# Editing a nanobody against a CGNR zinc finger protein

Our target was a zinc finger CGNR domain-containing protein from Actinoplanes, or possibly one domain of it. The site brought together helices, loops and a little strand, with leucines lying among polar and charged residues.

Here is the target: MVWHAGRVELDQHWLSYVHDAFALANAVGPAFAHGKPHLSSPGEAAAVAVPRLPVLTDADARTLDDTGRELWQILRDVAADNAAAAADPVGGGAAAAERLNVLMGRVDARPRMVRNGAAGHWHLHFRSAAGGEGMRWSANLAVAAGMLLGSGDFVRVKGCQAARCERVFLDGTRNRSQQFCSTRCQDRVKASAHRERRRAETGAAS

And here is the starting nanobody: DVQLVESGGGLVQPGGSLRLSCAASESISNFQLMAWYRQGPGEQRELVAVIFGEVITSYADSVKGRFTISRDNAKNMVYLLMSNLRPEDTAVYYCNRGMMEPWGQGTQVTVSS

This is the structural model for those sequences.
């Protein structure tokens, strides 16, 4: 019997942070994206990818870049395990989980009981108490990745199947049938396939 | 920049229903995450519903069971179906793709007894 109790449920804020974690990871991690070499400048890629970030110091920007690279490697490993169709429901996450534990320690992701507004409800947040906005955001995004990996949705973490694209994505389709990180890569693959058919037709005629 | 146009708000009695719509200037299939936010008088903008892809949804506790977010990528639309409305739901409602500028003008929902 496999235990189903204890899976993390993502509330709306954590699902939004999961989106931001993928955005940051893809901004700084891939060497190739959308069929091209992927160049990122420290801090600039994070600011474009996660526009709600405040203006960052250089130290904060470096922290977020490091976090993004670690998150990308973690998500990439999970995606590879998922693609290998491993039968072990936990085996695909062991190395990724440990790497994520190290990251959360490094960015000082501390649990805190907090209250929102007039509602007065206590809830648990995971936020750095130390440092600038880079540490605080890194903590939020690392914990969000952990919540995703601890949820039933970890199986939806995939790598883009398009040539020269190392982006990771969360497959939100009904049948978990998404193959590409974006419509841009889907269209790029369609255009390439169309050109190959035309070459085959022309070559057969000559 | 993506332009967002919210519509479907209005004045409704408690217990009533409304369906909010959001039209985007670009194909929303380009955006994995779409969300609805609301801002009540004197309050900060609050995230109330999120849809990631087709099927991954999440809601604020205050609206869970009463509100439904959906998207129709073919029609380039995002929806918020609101039922069993309460005075506390009175706010300007905005759609967005993750707190990104520019915001639309929003649509006013007023629930009054």
């Amino acid at each position: 019997m496999v235990w189903h109790a204890g899976r993390v449920e993502l509330d709306q804020h954590w699902l939004s942070y999961v989106h931001d974690a993928f955005a940051l990871a893809n901004a700084v991690g891939p060497a190739f994206a959308h069929g091209k070499p992927h160049l990122s400048s420290p801090g600039e890629a994070a600011a474009v990818a996660v526009p709600r970030l405040p203006v960052l110091t250089d130290a904060d920007a470096r922290t977020l870049d490091d976090t993004g690279r670690e998150l990308w490697q973690i998500l990439r490993d999970v995606a590879a395990d998922n693609a290998a169709a491993a039968a072990d429901p936990v085996g695909g996450g062991a190395a990724a989980a440990e790497r994520l534990n190290v990251l959360m320690g490094r960015v000082d992701a501390r649990p805190r009981m907090v209250r929102n507004g007039a509602a007065g409800h206590w809830h648990l947040h995971f936020r750095s108490a130390a440092g600038g906005e880079g540490m605080r955001w890194s903590a939020n995004l690392a914990v969000a990745a952990g919540m995703l990996l601890g949820s039933g949705d970890f199986v939806r973490v995939k790598g883009c199947q398009a040539a020269r694209c190392e982006r990771v994505f969360l497959d939100g389709t009904r049948n978990r049938s998404q193959q590409f990180c974006s419509t841009r890569c889907q269209d790029r693959v369609k255009a390439s396939a169309h050109r190959e058919r035309r070459r085959a037709e022309t070559g057969a005629a000559s | 920049d993506v332009q967002l146009v919210e519509s479907g708000g209005g004045l409704v009695q408690p217990g009533g229903s409304l369906r909010l719509s959001c039209a985007a200037s670009e194909s929303i299939s380009n955006f994995q995450l779409m969300a609805w936010y609301r801002q009540g008088p004197g309050e900060q903008r609050e995230l109330v519903a999120v849809i990631f892809g087709e099927v991954i949804t999440s809601y604020a506790d205050s609206v869970k069971g009463r509100f439904t977010i959906s998207r129709d990528n073919a029609k380039n639309m995002v929806y918020l179906l609101m039922s069993n409305l309460r005075p506390e739901d009175t706010a300007v409602y905005y759609c967005n793709r993750g707190m990104m500028e520019p915001w639309g003008q929003g649509t006013q929902v007023t629930v009054s007894s």

Every structure and binding outcome here was a computational estimate, and none was measured. Numbering runs sequentially along each chain, with no antibody scheme, and edited positions always belong to the binder.

At the start, the binder's CDR2 loop made most of the contacts. Its V50, F52 and I56 gathered around target L15, while its E54 and V55 formed backbone hydrogen bonds with target G172. This nanobody was our first working design, meaning the best so far, on which new edits were made.

## Design 1: G to Y at position 53, I to P at 56, R to K at 97

This design ranked far lower, and no reliable pose emerged. Binder I56 had rested against target L15, R156, L170 and G172, whereas binder G53 and R97 had only grazed the site. Proline may have distorted CDR2, but we could not separate the three edits.

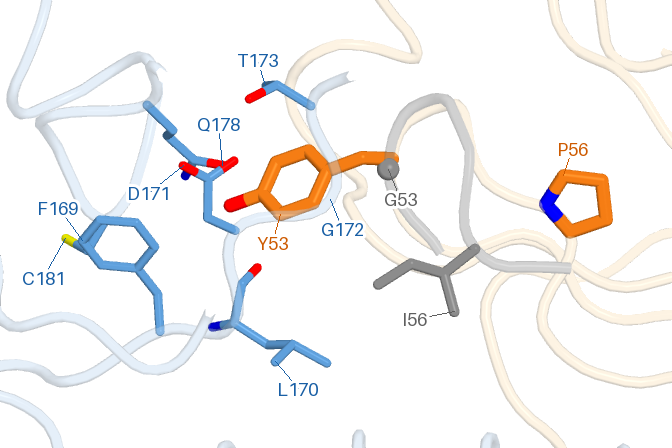
I to P at 56 and G to Y at 53, overlaid on the earlier pose near target L170 and G172, with old side chains gray, new ones orange and target residues blue. Dashes in these pictures mark polar contacts in a single prediction; the text counts only contacts that most of the models share.

## Design 2: F to Y at position 52, S to D at 58

Predicted affinity fell sharply, leaving the binder's placement uncertain. In CDR2, F52 had touched target L15, H19 and L170, and binder S58 had hydrogen-bonded to the backbone of target L10 and Q12. Perhaps the added hydroxyl suited the leucines poorly, or aspartate repelled target D11.

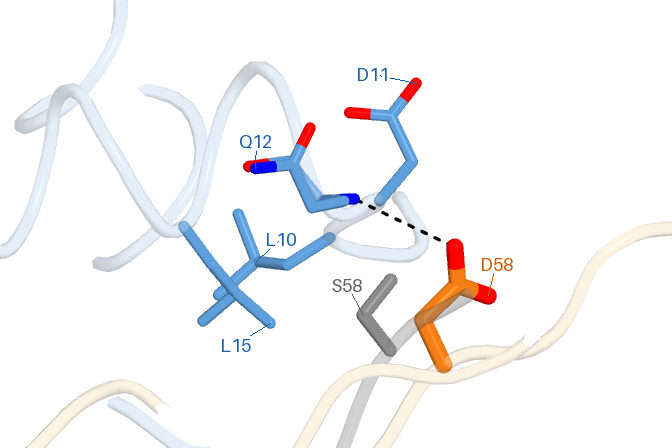
S to D at 58, beside target L10, D11 and Q12.

## Design 3: Q to F at position 32

This edit alone sent computed binding far down. The glutamine, in CDR1, had only brushed target L170, G172 and Q178. With no trustworthy pose for the phenylalanine, those light contacts did not explain so large a loss.

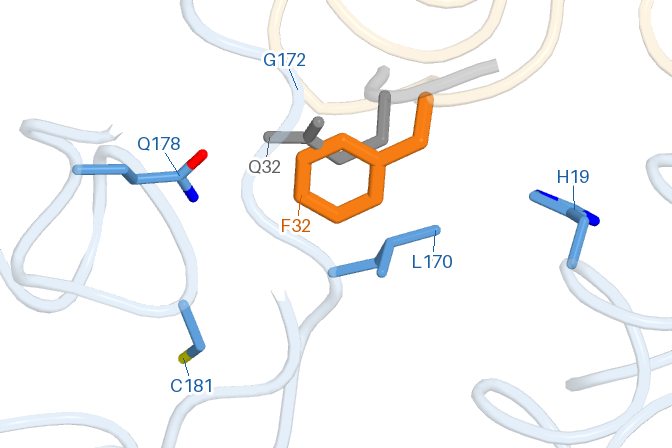
Q to F at 32, near target L170, G172 and Q178.

## Design 4: S to T at position 29, I to H at 56

The predicted effect was strongly negative, and the complex could not be modelled with confidence. S29, in CDR1, had scarcely reached target T183. The likelier cause was therefore histidine, a polar ring replacing an aliphatic chain beside target L15 and L170.

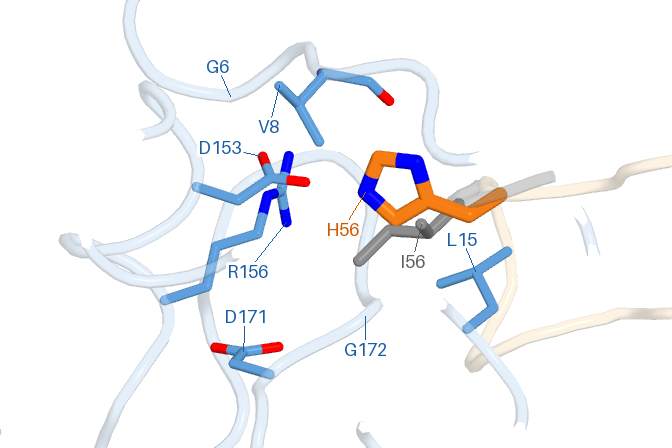
I to H at 56, among target L15, D153 and R156.

## Design 5: Q to F at position 32, S to V at 58, M to N at 100

These edits ranked far lower and gave no dependable pose. The phenylalanine had already been harmful alone. We thus learned little about removing the hydroxyl at 58, or the CDR3 methionine that had leaned on target P51.

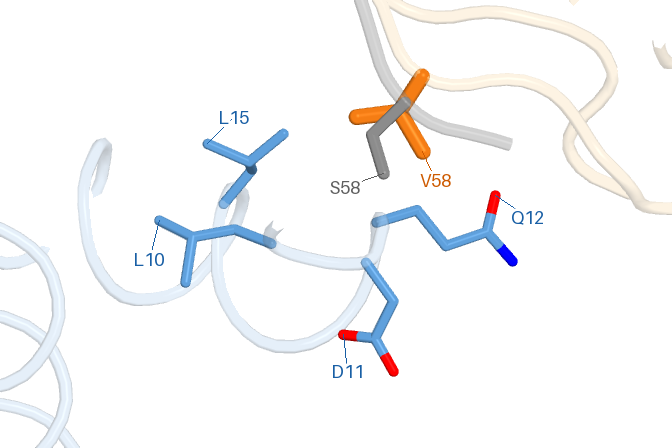
S to V at 58, beside target L10, D11 and Q12.

## Design 6: I to S at position 56, M to W at 99

Computed binding went down steeply, with no clear placement. Serine probably could not fill the space isoleucine had occupied against target L170 and R156. Tryptophan also added bulk in CDR3, where methionine had just skimmed target R52.

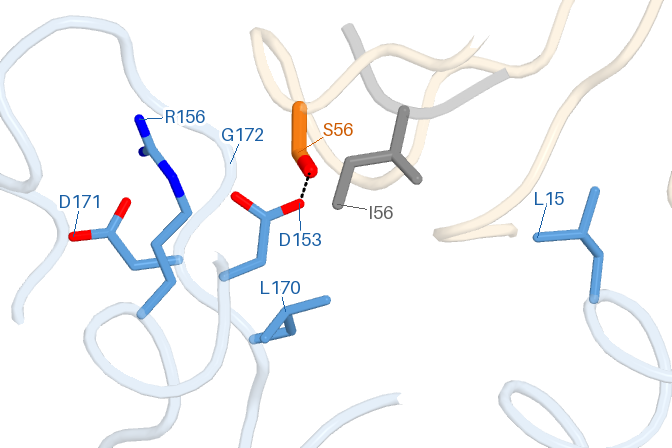
I to S at 56, near target L15, R156 and L170.

## Design 7: L to V at position 33, Y to W at 59

This pair ranked lower. In CDR1, the shorter valine kept target H19 but lost target S16, while tryptophan in CDR2 gave up a faint contact with target Q12. Binder V50 also lost target Q12, and binder S58 lost target L10 and D11, so the cost may have been spread across the interface.

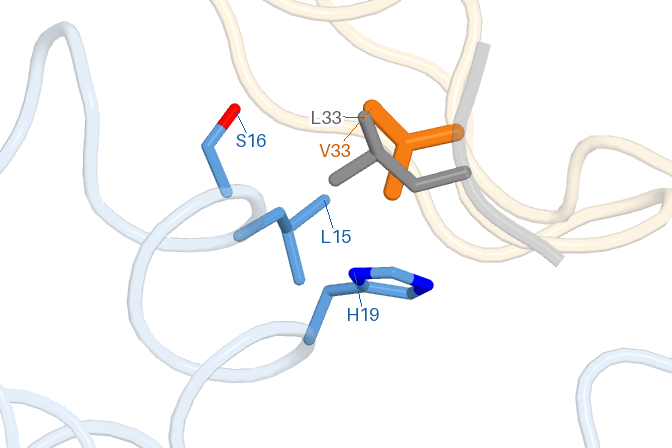
L to V at 33, facing target L15, S16 and H19.

## Design 8: L to R at position 33, F to M at 52, G to P at 98

Predicted affinity fell a long way, and the pose was unresolved. Binder L33 and F52 had both lain against target H19, so a long, charged arginine may have disrupted their shared patch. Proline could also have strained CDR3.

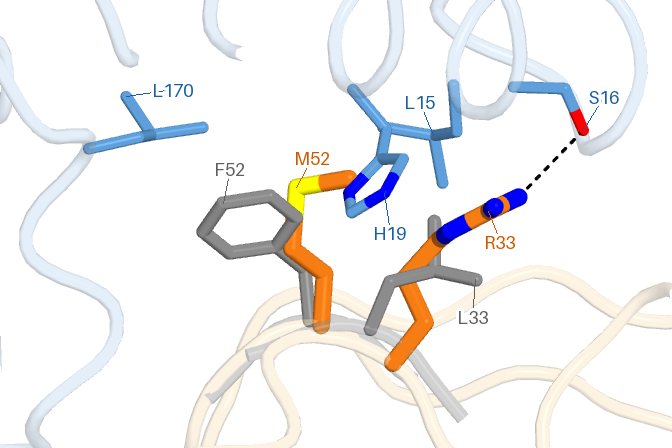
F to M at 52 and L to R at 33, around target S16, H19 and L170.

## Design 9: Q to S at position 32, L to T at 33

The result ranked far lower, without a credible pose. Both CDR1 side chains became smaller, and threonine plausibly lacked leucine's reach toward target S16 and H19. Position 32 had also proved sensitive, so either edit could have mattered.

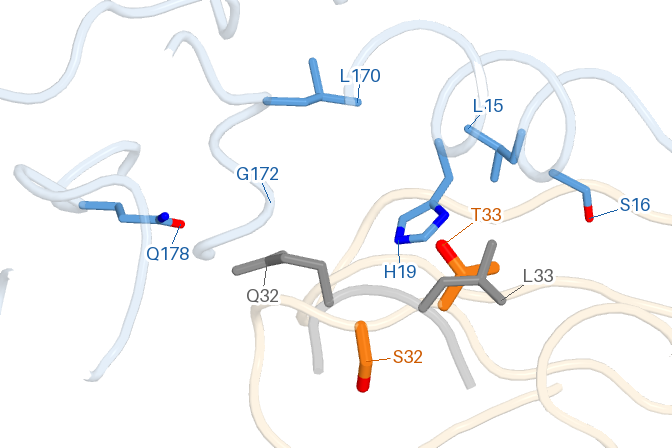
L to T at 33 and Q to S at 32, near target S16, H19 and Q178.

## Design 10: I to K at position 56, Y to N at 59, R to Q at 97

Here the predicted effect was large and negative. The lysine formed salt bridges with target E9 and D153, but the pose shifted. Despite other new contacts, binder V55 lost its backbone bond to target G172, and binder L33 and F52 lost target S16 and H19, respectively. Binder N59 still grazed target Q12, while binder Q97 had no steady partner. Apparently the charge pairs could not repay the lost fit.

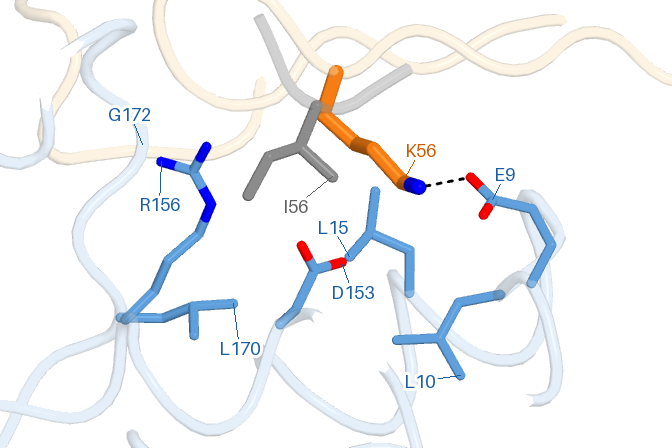
I to K at 56, with target E9, D153, R156 and L170.

## Design 11: N to R at position 30, I to E at 56

Computed binding went far down, and no convincing complex formed. The edits removed a CDR1 asparagine that had hydrogen-bonded to target T183 and put a charge at 56. Burying glutamate beside the target's leucines may have been costly.

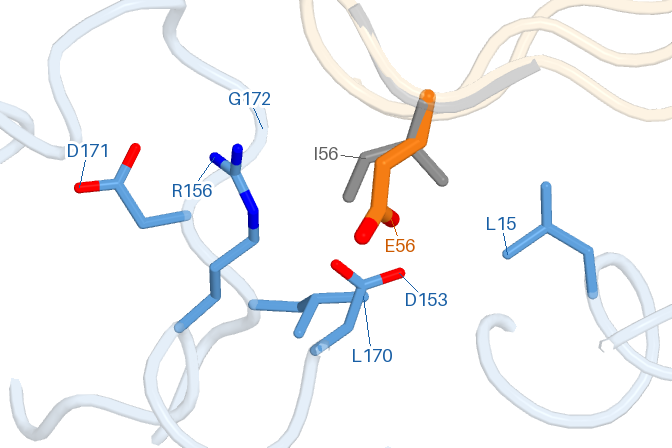
I to E at 56, overlaid on the earlier pose near target D153, R156 and L170.

## Design 12: F to E at position 31, M to R at 100

Predicted affinity rose, and this became the working design. Arginine in CDR3 lay against target P51, as methionine had, and position 31 in CDR1 had no steady contact before or after. Next door, binder N30 gained packing with target S182 and a hydrogen bond to the backbone of target T183. The benefit may have been indirect, and neither edit could claim it alone.

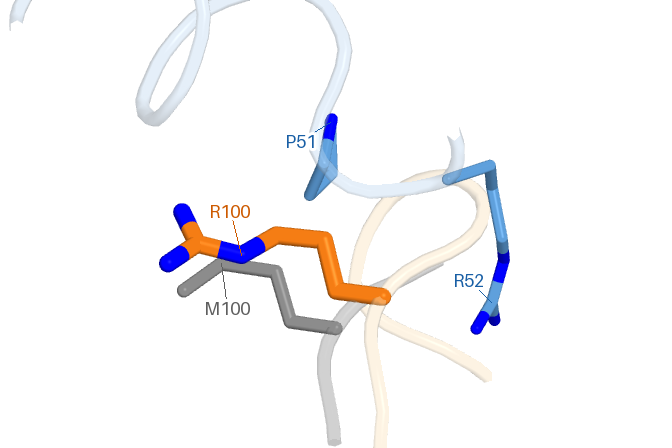
M to R at 100, beside target P51 and R52.

## Design 13: V to F at position 50, F to Y at 52, G to E at 53

Against the new working design, this ranked far lower and could not be placed reliably. All three CDR2 residues grew. Binder V50 had nestled against target Q12 and L15, so crowding was a reasonable suspicion.

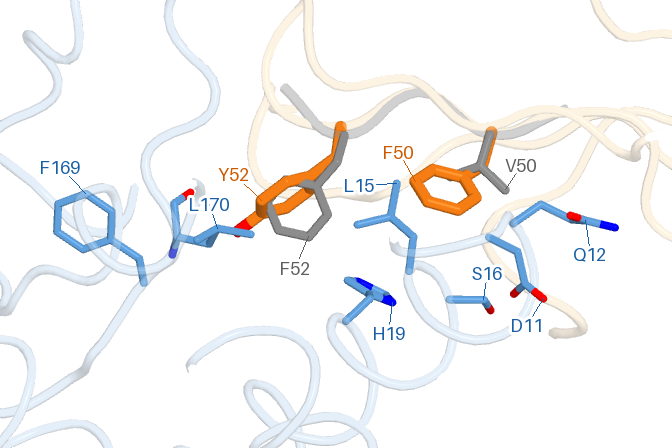
F to Y at 52 and V to F at 50, overlaid on the earlier pose near target Q12, L15 and H19.

## Design 14: V to L at position 50, S to Y at 58

The pair had a strongly negative predicted effect, leaving the pose in doubt. Both original CDR2 residues had touched target Q12. Their larger replacements may have held the binder away from the target backbone that serine had bonded to.

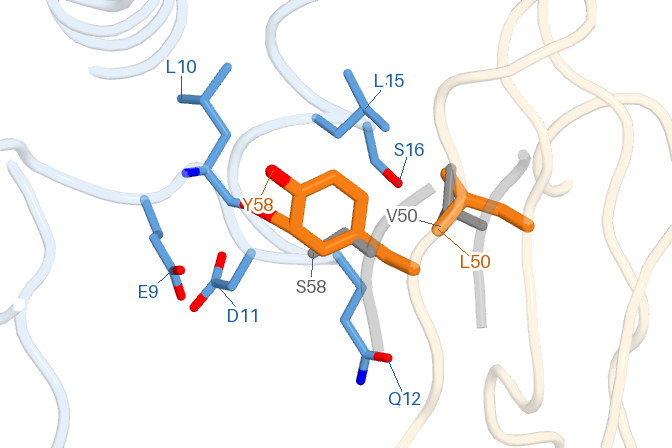
S to Y at 58 and V to L at 50, around target D11, Q12 and L15.

## Design 15: F to S at position 52, V to D at 55

Predicted affinity fell heavily, with no settled pose. Serine removed the ring that had covered target L15, H19 and L170, probably sacrificing nonpolar packing. Aspartate replaced a CDR2 valine lying on target R174, and any attraction between those charges did not rescue the design.

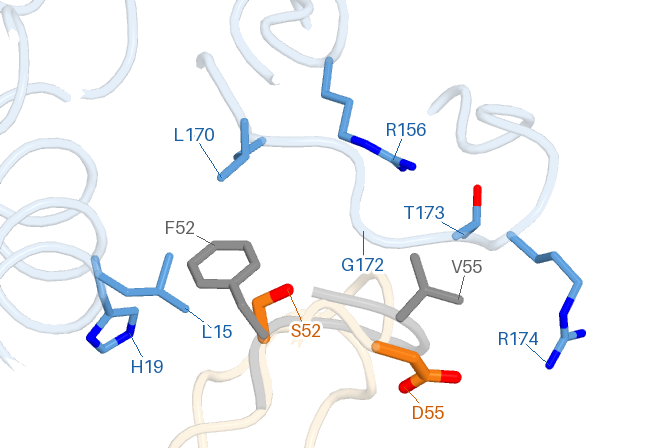
F to S at 52 and V to D at 55, overlaid on the earlier pose near target H19, L170 and R174.

## Design 16: I to L at position 56

Computed binding went up, and leucine joined E31 and R100 in the working design. It kept target R156, L170 and G172 while losing target L15, so the contacts alone did not explain the gain. Moving the branch point may have eased the fit while preserving size and nonpolar character.

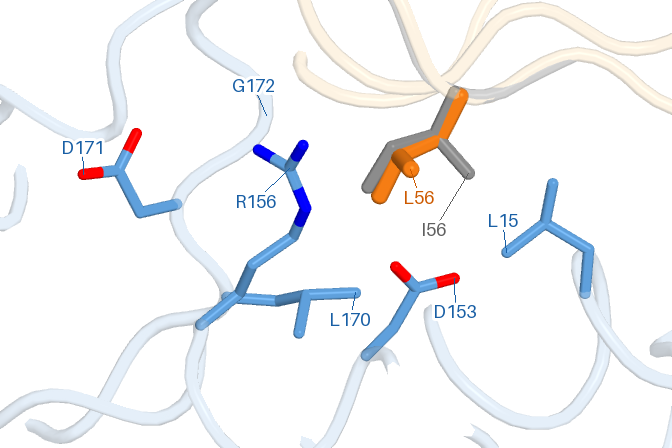
I to L at 56, among target L15, R156, L170 and G172.

## Design 17: F to L at position 52, S to G at 58, M to G at 99

This combination ranked higher, and all three edits were carried forward. Leucine kept target H19 and L170 but released target L15. Glycine at 58 gave up serine's hydrogen bonds, and glycine at 99 lost target R52.

The gains appeared elsewhere: framework K64 formed a salt bridge with target E9, and the backbone of framework A60 hydrogen-bonded to target Q12. Binder E31 met target S182 as binder N30 lost its contacts. Smaller side chains may have let the framework settle closer, though no edit was tested alone.

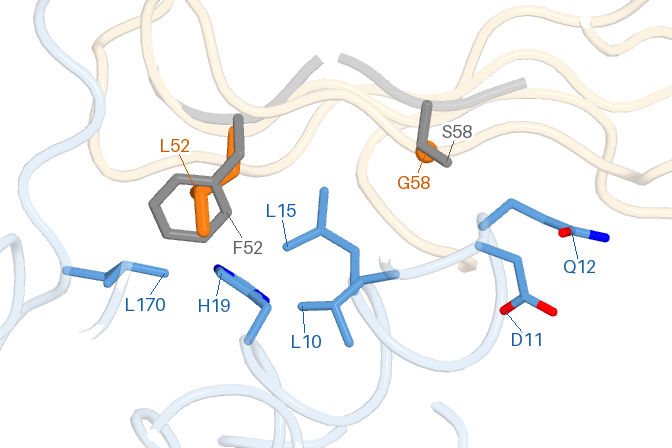
F to L at 52 and S to G at 58, with target Q12, L15, H19 and L170.

## Design 18: G to Y at position 98

Predicted affinity was essentially unchanged, so the working design kept glycine. That CDR3 residue had hardly touched target R52, whereas tyrosine packed against target S16, D20 and R52 and hydrogen-bonded to the latter two. Other contacts formed too, but binder L47, L52 and R100 lost target H13, H19 and P51, respectively, and binder D61 approached the like-charged target D11. Gains and losses seemingly cancelled.

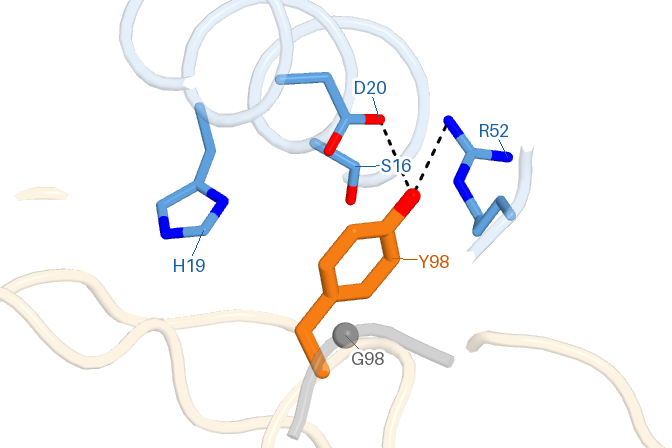
G to Y at 98, near target S16, D20 and R52.

## What the target asked of a binder

Design 17 was the best overall, ranking far higher than the start, with a confidently predicted interface. It carried E31, L52, L56, G58, G99 and R100.

Here is its sequence: DVQLVESGGGLVQPGGSLRLSCAASESISNEQLMAWYRQGPGEQRELVAVILGEVLTGYADSVKGRFTISRDNAKNMVYLLMSNLRPEDTAVYYCNRGGREPWGQGTQVTVSS

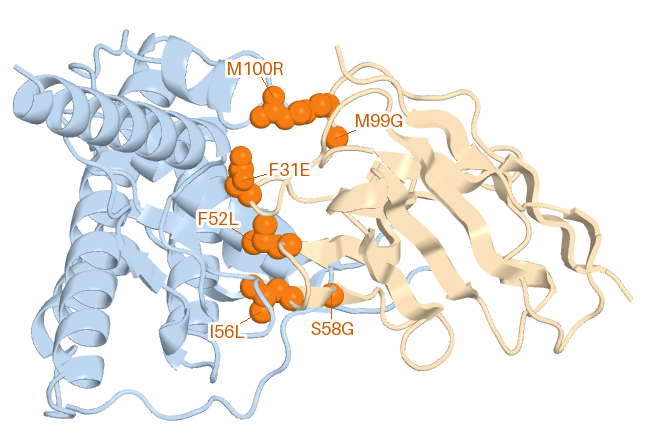
The whole final complex, with the target pale blue, the binder pale orange and side chains that differ from the start as orange spheres.

So what did the predictions favor? At the center, they favored moderately sized aliphatic side chains: binder V50 against target Q12 and L15, binder L33 and L52 against target H19, and binder L56 against target D153, R156, L170 and G172. Only that last leucine was shown to help by itself. Alongside these, binder E54 and V55 kept their backbone bonds to target G172.

Around the center, they favored a very small residue at 58, polar framework contacts with target E9 and Q12, and a long side chain at 100 against target P51, with arginine there arriving together with glutamate at 31.

They argued most directly against phenylalanine at 32. From combined edits, and so less certainly, they also disfavored proline, polar or charged residues at 56, larger residues at 50 and 58, tyrosine, methionine or serine at 52, and replacing the leucine at 33. Extra salt bridges or hydrogen bonds were no guarantee of better predicted binding when the central packing was disturbed.